The target is the ATP-dependent Clp protease adaptor ClpS from an unclassified Bradyrhizobium.

Target sequence: MLEVLVFNDDVTPMDFVVNVLERVFGKSRDEAIKIMLEAHHDGQASCGVYAETHARDLASRAKVCAEQAGHPLKFSVAKATPSG

Starting nanobody binder, numbered sequentially along the chain: QVQLVESGGGLVQAGGSLRLSCAASGSTSSIFYVGWYRQAPGKERELVAAISWETSFTYYADSVKGRFTISRDNAKNTVYLQMNSLKPEDTAVYYCAAVLYHTSSPYWGQGTQVTVSS

Here is the predicted structure of the unmutated complex.
Amino acid sequence: MLEVLVFNDDVTPMDFVVNVLERVFGKSRDEAIKIMLEAHHDGQASCGVYAETHARDLASRAKVCAEQAGHPLKFSVAKATPSG
Amino acid sequence: QVQLVESGGGLVQAGGSLRLSCAASGSTSSIFYVGWYRQAPGKERELVAAISWETSFTYYADSVKGRFTISRDNAKNTVYLQMNSLKPEDTAVYYCAAVLYHTSSPYWGQGTQVTVSS
């Protein structure tokens, strides 16, 4: 399982970040706003934990959305923290 | 094209309460969210609490959860920050900020000083 992370920047419109989280990651409007604000506050936030191939696909699709819109928004994958 | 006016700052003893107000005017229908930020001397400005204009979803930084409450009065285009159980660490200039759709840069108020004495 991998965690997908989104990173804050000072250029990407904040509503664009919310739209990507909804469109690519299937987040509800309120959850997408929460993740965007967490990234704004903390510098980064979790978009969720997924199987490795799916996590990489989601991160790649989100990167393409940002590039096509001309925004520097960044996504990455990291190992998920195991429970227990 | 949004103007913000903060009020309600002041000097208060630790454990006390203050209520900040942020009155918005201008193109208020274009607001995506309003946030309260604070900046202590020598520190970067940090987001403290935010309220989504569209859905009224609220966000709080961990340092203020359970002590601060953000709310809005739609009829007055005013956002409030109720600050309870204040600590000396909460001492800062508090700014309200409005982020509009399709923007990355907030419109800022001029700030209001909050000083919490121990």
């Amino acid at each position: 399982m991998l965690e997908v992370l989104v990173f804050n920047d000072d250029v990407t419109p904040m509503d664009f970040v919310v739209n990507v989280l909804e469109r690519v990651f299937g987040k509800s409007r309120d959850e997408a706003i929460k993740i965007m604000l967490e990234a704004h506050h903390d510098g980064q936030a979790s978009c969720g934990v997924y199987a490795e191939t799916h996590a990489r696909d989601l991160a790649s699709r989100a990167k393409v959305c940002a590039e096509q819109a001309g925004h520097p928004l960044k996504f990455s994958v990291a190992k998920a923290t195991p429970s227990g | 094209q949004v103007q913000l006016v903060e009020s309600g700052g002041g000097l208060v003893q630790a454990g006390g309460s203050l209520r900040l107000s942020c009155a918005a005017s201008g193109s208020t229908s274009s607001i995506f969210y309003v946030g309260w930020y604070r900046q202590a001397p020598g520190k970067e400005r940090e987001l403290v609490a935010a309220i989504s204009w569209e859905t009224s979803f609220t966000y709080y930084a961990d340092s203020v959860k359970g002590r601060f409450t953000i709310s809005r009065d739609n009829a007055k285009n005013t956002v409030y920050l109720q600050m309870n159980s204040l600590k000396p660490e909460d001492t800062a200039v508090y700014y309200c900020a409005a982020v509009l759709y399709h923007t990355s840069s907030p419109y800022w108020g001029q700030g209001t000083q909050v000083t919490v004495s121990s």

All structures here are predictions, and every binding outcome is computed from them rather than measured.

The first candidate combines Y33F in CDR1 with H102G in CDR3 and is predicted to perform better than the starting design. Phe33 keeps the tyrosine's packing on target Met14, Met36 and Leu37, a nonpolar patch that appears not to need the hydroxyl. Gly102 gives up the side-chain hydrogen bond to target Asp15 but retains the backbone one. Elsewhere, binder Phe32 reaches target Ile33 and binder Glu46 hydrogen-bonds to target His41, while binder Ala50 loses its packing on Leu37. Neither substitution can be credited alone, and both enter the working design.

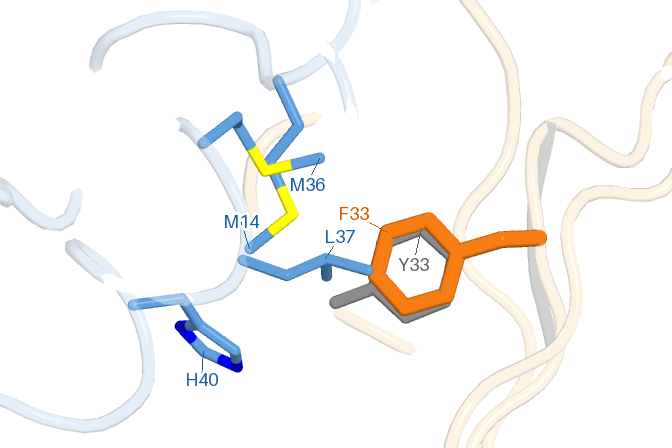
Y33F beside target Met14, Met36, Leu37 and His40, with the old side chain gray, the new one orange and target residues blue. Here and below, any dashes link polar atoms that lie close in one sampled model; the description keeps to bonds found in a majority of the models.

T55I in CDR2 may render the binder far less potent than the working design. Thr55 hydrogen-bonds to target Asp30, whereas isoleucine has no hydroxyl and only grazes target Arg29, so it may suit this charged area poorly. Binder Phe32 and Phe33 also leave target Met14, and binder Tyr37 loses its hydrogen bond to target His40.

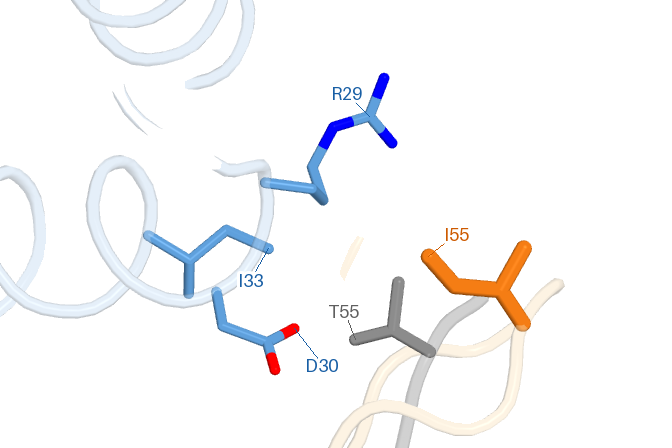
T55I with target Arg29, Asp30 and Ile33.

T103N in CDR3 yields a binder predicted to grip about as firmly as the working design. Thr103 forms a backbone-to-backbone hydrogen bond with target Met14, while Asn103 only brushes Pro13, Met14 and Asp15. The contacts do not explain why this loss is tolerated. Thr103 is retained.

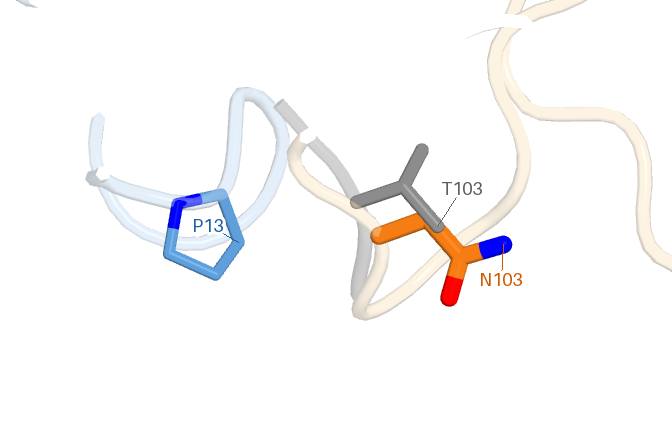
T103N next to target Pro13.

The predicted effect of F57K in CDR2 is a much weaker interaction. Phe57 lies against target Asp30, Ile33 and Lys34, but lysine makes only marginal contact with Asp30. A flexible, charged chain probably cannot replace the ring's broad surface, even near an acidic residue. Binder Glu46 and Ala61 also lose contact with target His41.

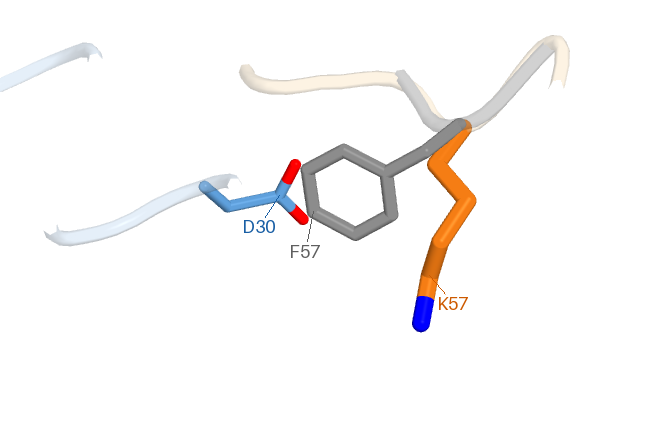
F57K near target Asp30, with the old binder superposed on the new pose.

With Y59E in CDR2, binding is expected to fall far below that of the working design. Tyr59 packs on target Leu37, and the glutamate candidate has no reliable docked arrangement. A plausible cause is the exchange of a ring for a negative charge beside Leu37 and the acidic Glu38.

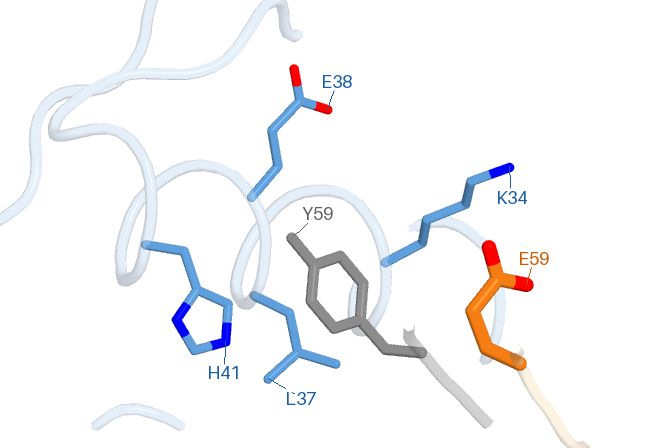
Y59E with target Lys34, Leu37, Glu38 and His41.

When F32Y is introduced into CDR1, predicted binding declines. Tyr32 still packs on target Met14, Asp15 and Val18 but loses the phenylalanine's contact with Ile33. Binder Phe33 moves from Met14 toward Ile33, suggesting that the added hydroxyl disturbs the fit of both neighboring rings.

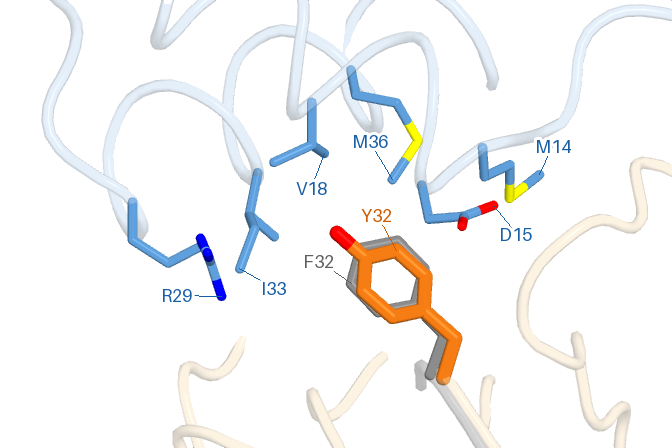
F32Y among target Met14, Asp15, Val18, Arg29, Ile33 and Met36.

The candidate pairing Y59R with Y101F in CDR3 performs far worse than the working design in the prediction. The original tyrosines pack on target Leu37 and Asp15, respectively. No dependable pose emerges after the change, so this candidate cannot separate their effects.

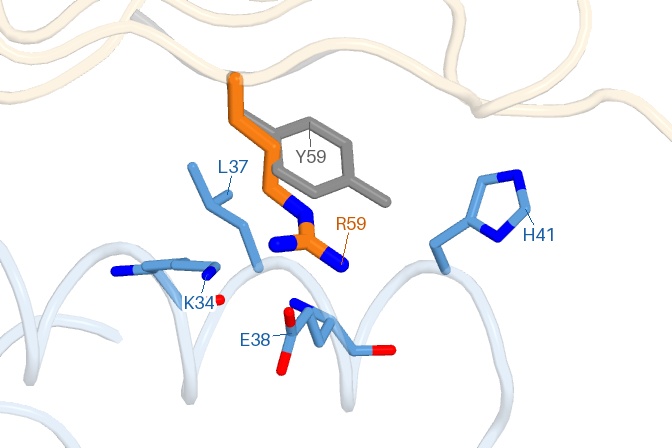
Y59R near target Lys34, Leu37, Glu38 and His41, with the variant overlaid on the earlier design's pose.

Together, T55E and V99Y in CDR3 may make the binder much less potent. Glu55 trades the hydrogen bond to target Asp30 for a salt bridge with Arg29, and Tyr99 extends the valine's packing from target Met14 to Leu37. However, the pose shifts, binder Phe33 leaves Met14, and binder Tyr37 detaches from target His40. The local gains apparently come at the expense of the wider fit.

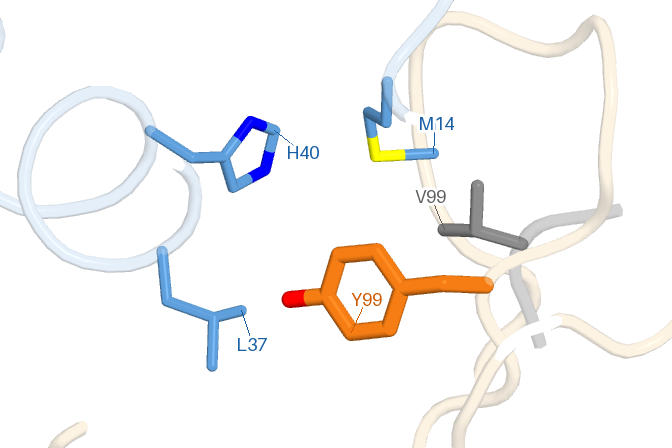
V99Y with target Met14, Leu37 and His40.

Y59R alone gives a binder predicted to hold the target far less firmly. The tyrosine's packing on target Leu37 again gives way to an uncertain pose. Arginine is thus enough to account for its earlier result with Y101F, and neither charge seems to suit this position.

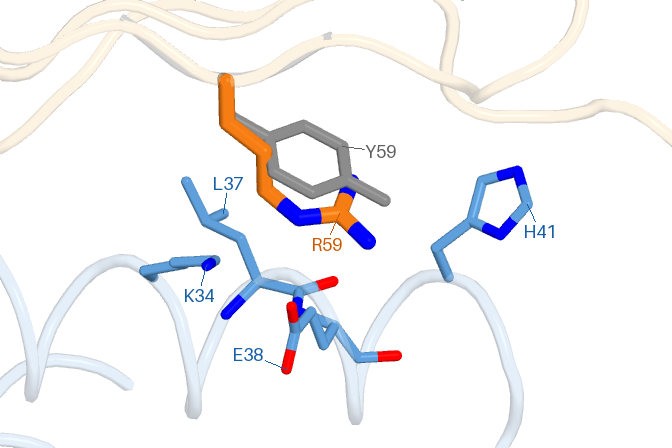
Y59R alone, placed on the earlier design's pose beside target Lys34, Leu37, Glu38 and His41.

Combining Y59V with S105H in CDR3 greatly weakens the modelled interaction. Val59 contacts target Lys34 instead of Leu37. His105 packs on target Asp10 and hydrogen-bonds to its backbone, where serine made little contact. Meanwhile, binder Phe32 and Phe33 lose target Met14, and binder Tyr37 loses its hydrogen bond to His40. Valine may be too small to replace the ring, although its effect is not isolated.

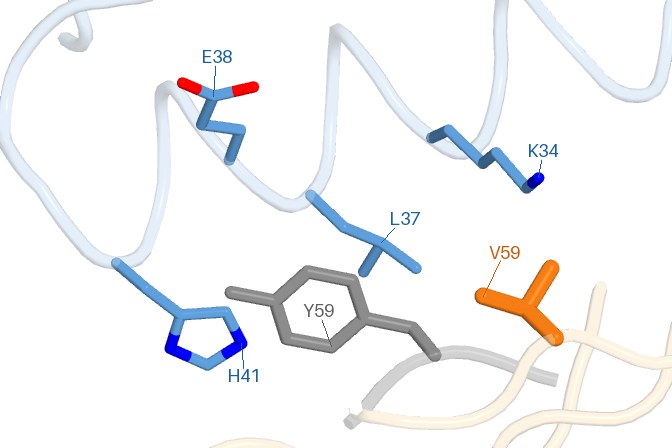
Y59V with target Lys34, Leu37, Glu38 and His41.

For F32R with S104T in CDR3, binding is expected to decrease sharply, and the binder adopts a different pose. Arg32 abandons the phenylalanine's site around target Met14, Val18 and Ile33, instead packing on Val11 and hydrogen-bonding to the backbone of Asp9 and Thr12. Thr104 only skims target Asn8 and Asp10, losing the serine's hydrogen bonds to the Asp10 and Val11 backbone. Either substitution could drive the rearrangement.

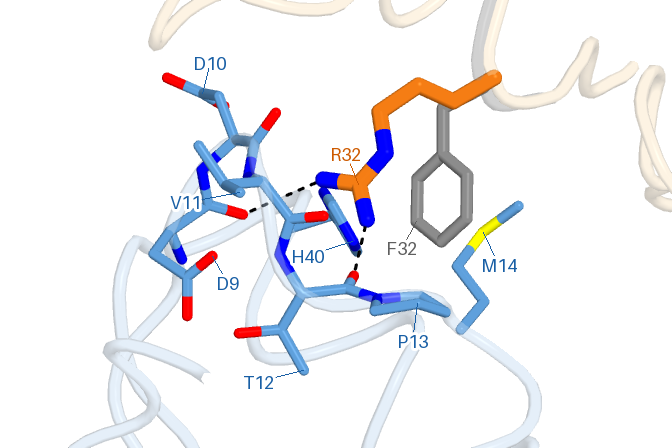
F32R beside target Asp9 through Met14 and His40, with the old binder superposed on the new pose.

When F32W is introduced, predicted binding drops steeply. The phenylalanine's contacts with target Met14, Asp15, Val18 and Ile33 give way to a complex that cannot be modelled with confidence. Tryptophan is aromatic but probably too bulky for this site.

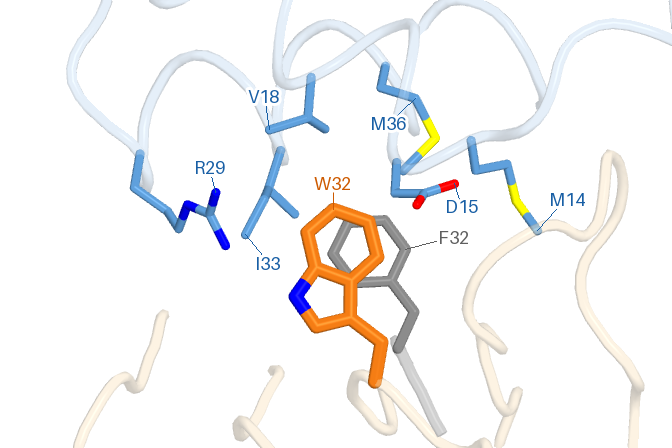
F32W among target Met14, Asp15, Val18, Arg29, Ile33 and Met36.

The Y59W candidate is predicted to perform better than the working design. Tyr59 packs on target Leu37, while Trp59 keeps that contact and adds Lys34 and His41. These residues lie on successive turns of one helix, and the broad indole ring appears well suited to spanning them. Y59W joins the working design.

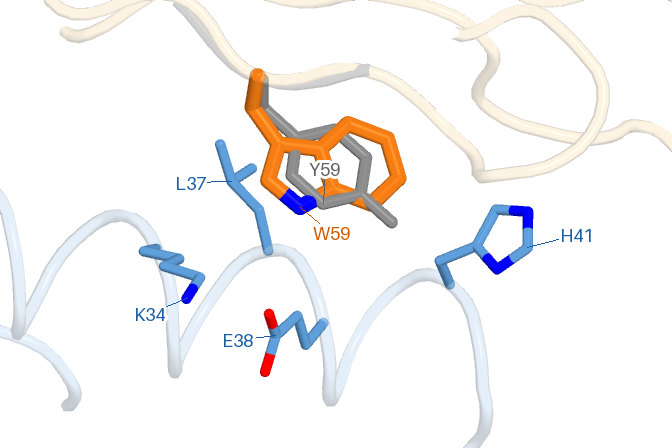
Y59W with target Lys34, Leu37, Glu38 and His41.

F32P with F57M may leave the binder far less potent. Both substitutions remove rings that pack on target Ile33 and its surroundings, and no credible pose is found. Proline could also distort CDR1, but the individual effects remain unresolved.

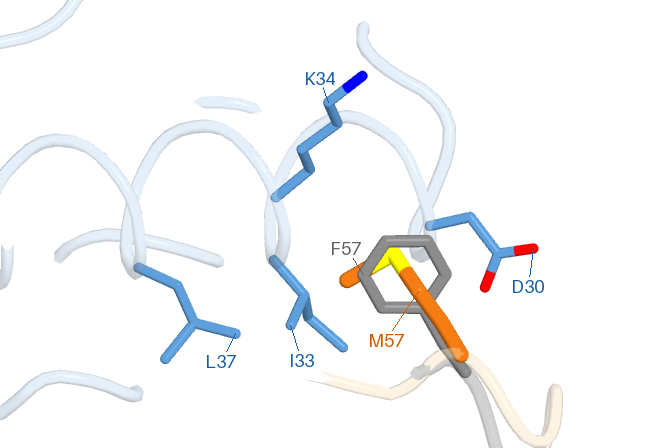
F57M with target Asp30, Ile33, Lys34 and Leu37.

A50V in CDR2 yields a binder with a much looser predicted grip. Valine packs on target Leu37, which alanine hardly reaches, while binder Ser104 loses its hydrogen bond to the backbone of target Asp10. Crowding is possible, but these modest contact changes do not explain so large a decline.

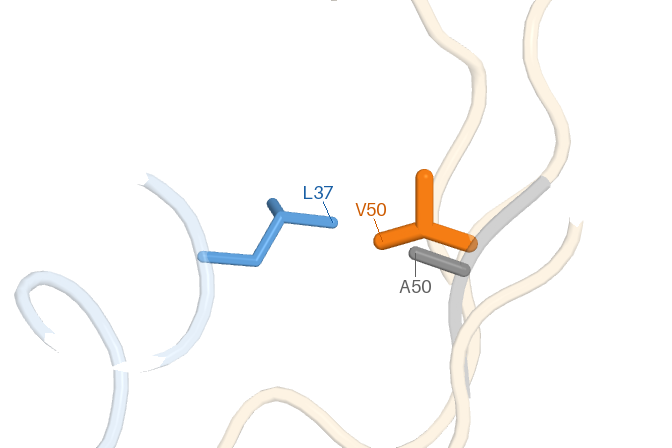
A50V next to target Leu37.

The predicted effect of S52I in CDR2 is a stronger interaction. Serine scarcely contacts target Ile33, whereas isoleucine packs against it, and binder Phe32 gains target Met36. The binder gives up the Glu54 salt bridge to target Arg29, the Thr55 hydrogen bond to Asp30 and the Phe57 contact with Lys34. Better nonpolar packing appears to outweigh these losses, so the missing hydrogen bond alone is unlikely to explain T55I. S52I is carried forward.

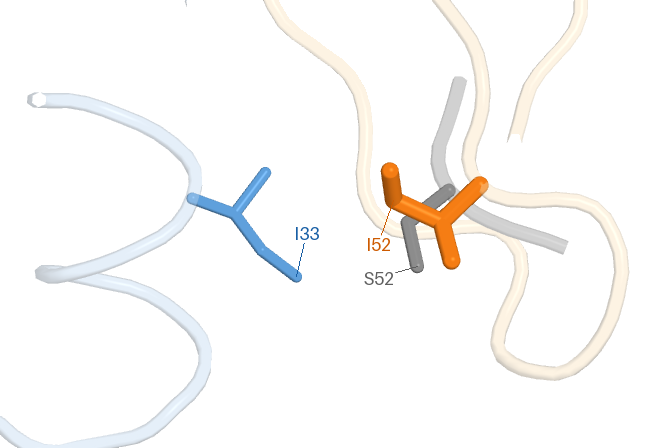
S52I next to target Ile33.

With I52F and Y101L, binding is expected to decrease relative to the working design. Phe52 extends from target Ile33 to Met36 and Leu37, and Leu101 keeps the tyrosine's packing on target Asp15. However, binder Phe32 loses Ile33 and Met36, and binder Leu47 leaves target His40. The new ring may compete with Phe32 for the same surface, though Y101L could also contribute.

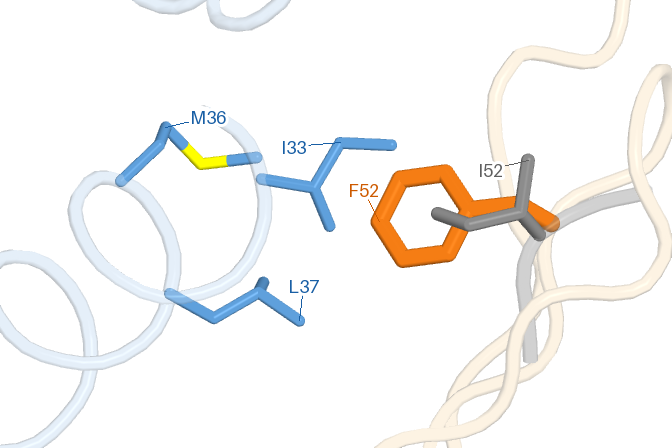
I52F with target Ile33, Met36 and Leu37.

When F32I is introduced, predicted binding falls markedly. Ile32 retains target Asp15 and Ile33 but loses Met14, Val18 and Met36, and binder Thr103 loses its backbone hydrogen bond to Met14. Binder Glu54 and Thr55 regain their polar contacts with target Arg29 and Asp30 without compensating. Hydrophobicity alone seems insufficient here without the ring's shape and reach.

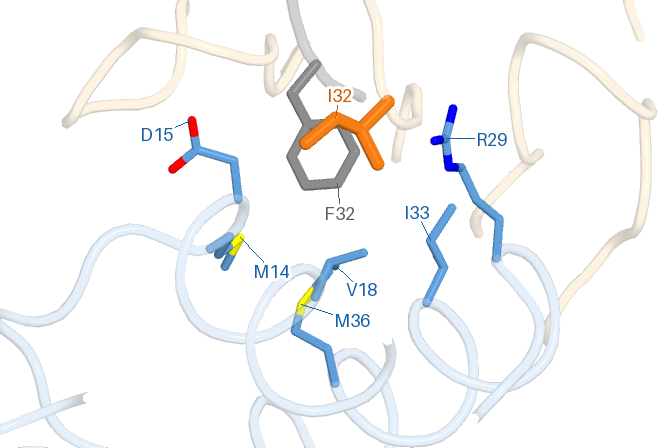
F32I among target Met14, Asp15, Val18, Arg29, Ile33 and Met36.

The candidate carrying W59R and S104I is predicted to perform far worse than the working design. It removes both the indole lying along target Lys34, Leu37 and His41 and the serine that hydrogen-bonds to the Asp10 and Val11 backbone, and its placement is unreliable. This agrees with the earlier arginine results, so the cost of S104I is unknown.

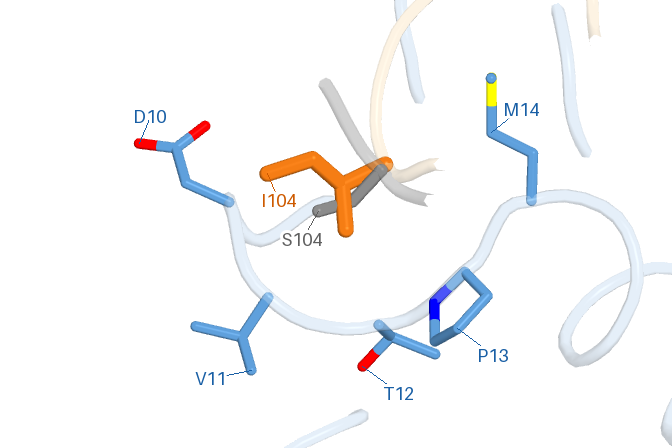
S104I with target Asp10, Val11, Thr12, Pro13 and Met14.

The best design overall carries Y33F, S52I, Y59W and H102G. It has a confidently modelled interface and is predicted to bind far better than the starting design.

Final sequence: QVQLVESGGGLVQAGGSLRLSCAASGSTSSIFFVGWYRQAPGKERELVAAIIWETSFTWYADSVKGRFTISRDNAKNTVYLQMNSLKPEDTAVYYCAAVLYGTSSPYWGQGTQVTVSS

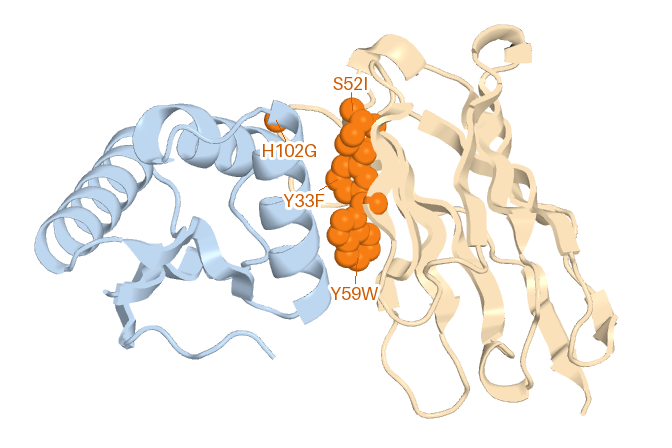
The final complex, with the target pale blue, the binder pale orange and side chains that differ from the start shown as orange spheres.

The predictions favor a binder that covers the target's nonpolar helical surface at Met14, Val18, Ile33, Met36 and Leu37 with closely fitting side chains. Binder position 32 prefers phenylalanine to every alternative tried, whether larger, smaller or more polar. Phenylalanine also suits position 33, though it was introduced only together with Gly102. Position 52 favors isoleucine against target Ile33, position 57 favors keeping its aromatic ring, and position 59 does best with tryptophan along target Lys34, Leu37 and His41.

Around this core, the favored design keeps hydrogen bonds from binder Tyr37 and Glu46 to target His40 and His41. Its CDR3 bonds to target Asp15 and Met14 through the backbone of Gly102 and Thr103, and to the Asp10 and Val11 backbone through Ser104. Position 103 tolerates asparagine, and polar contacts with target Arg29 and Asp30 can be traded for better packing.

The predictions disfavor charged replacements for the rings at binder positions 57 and 59, valine at 50 and isoleucine at 55. They also argue against adding a local contact when it comes with Phe32 or Phe33 leaving the nonpolar surface, or Tyr37 leaving target His40.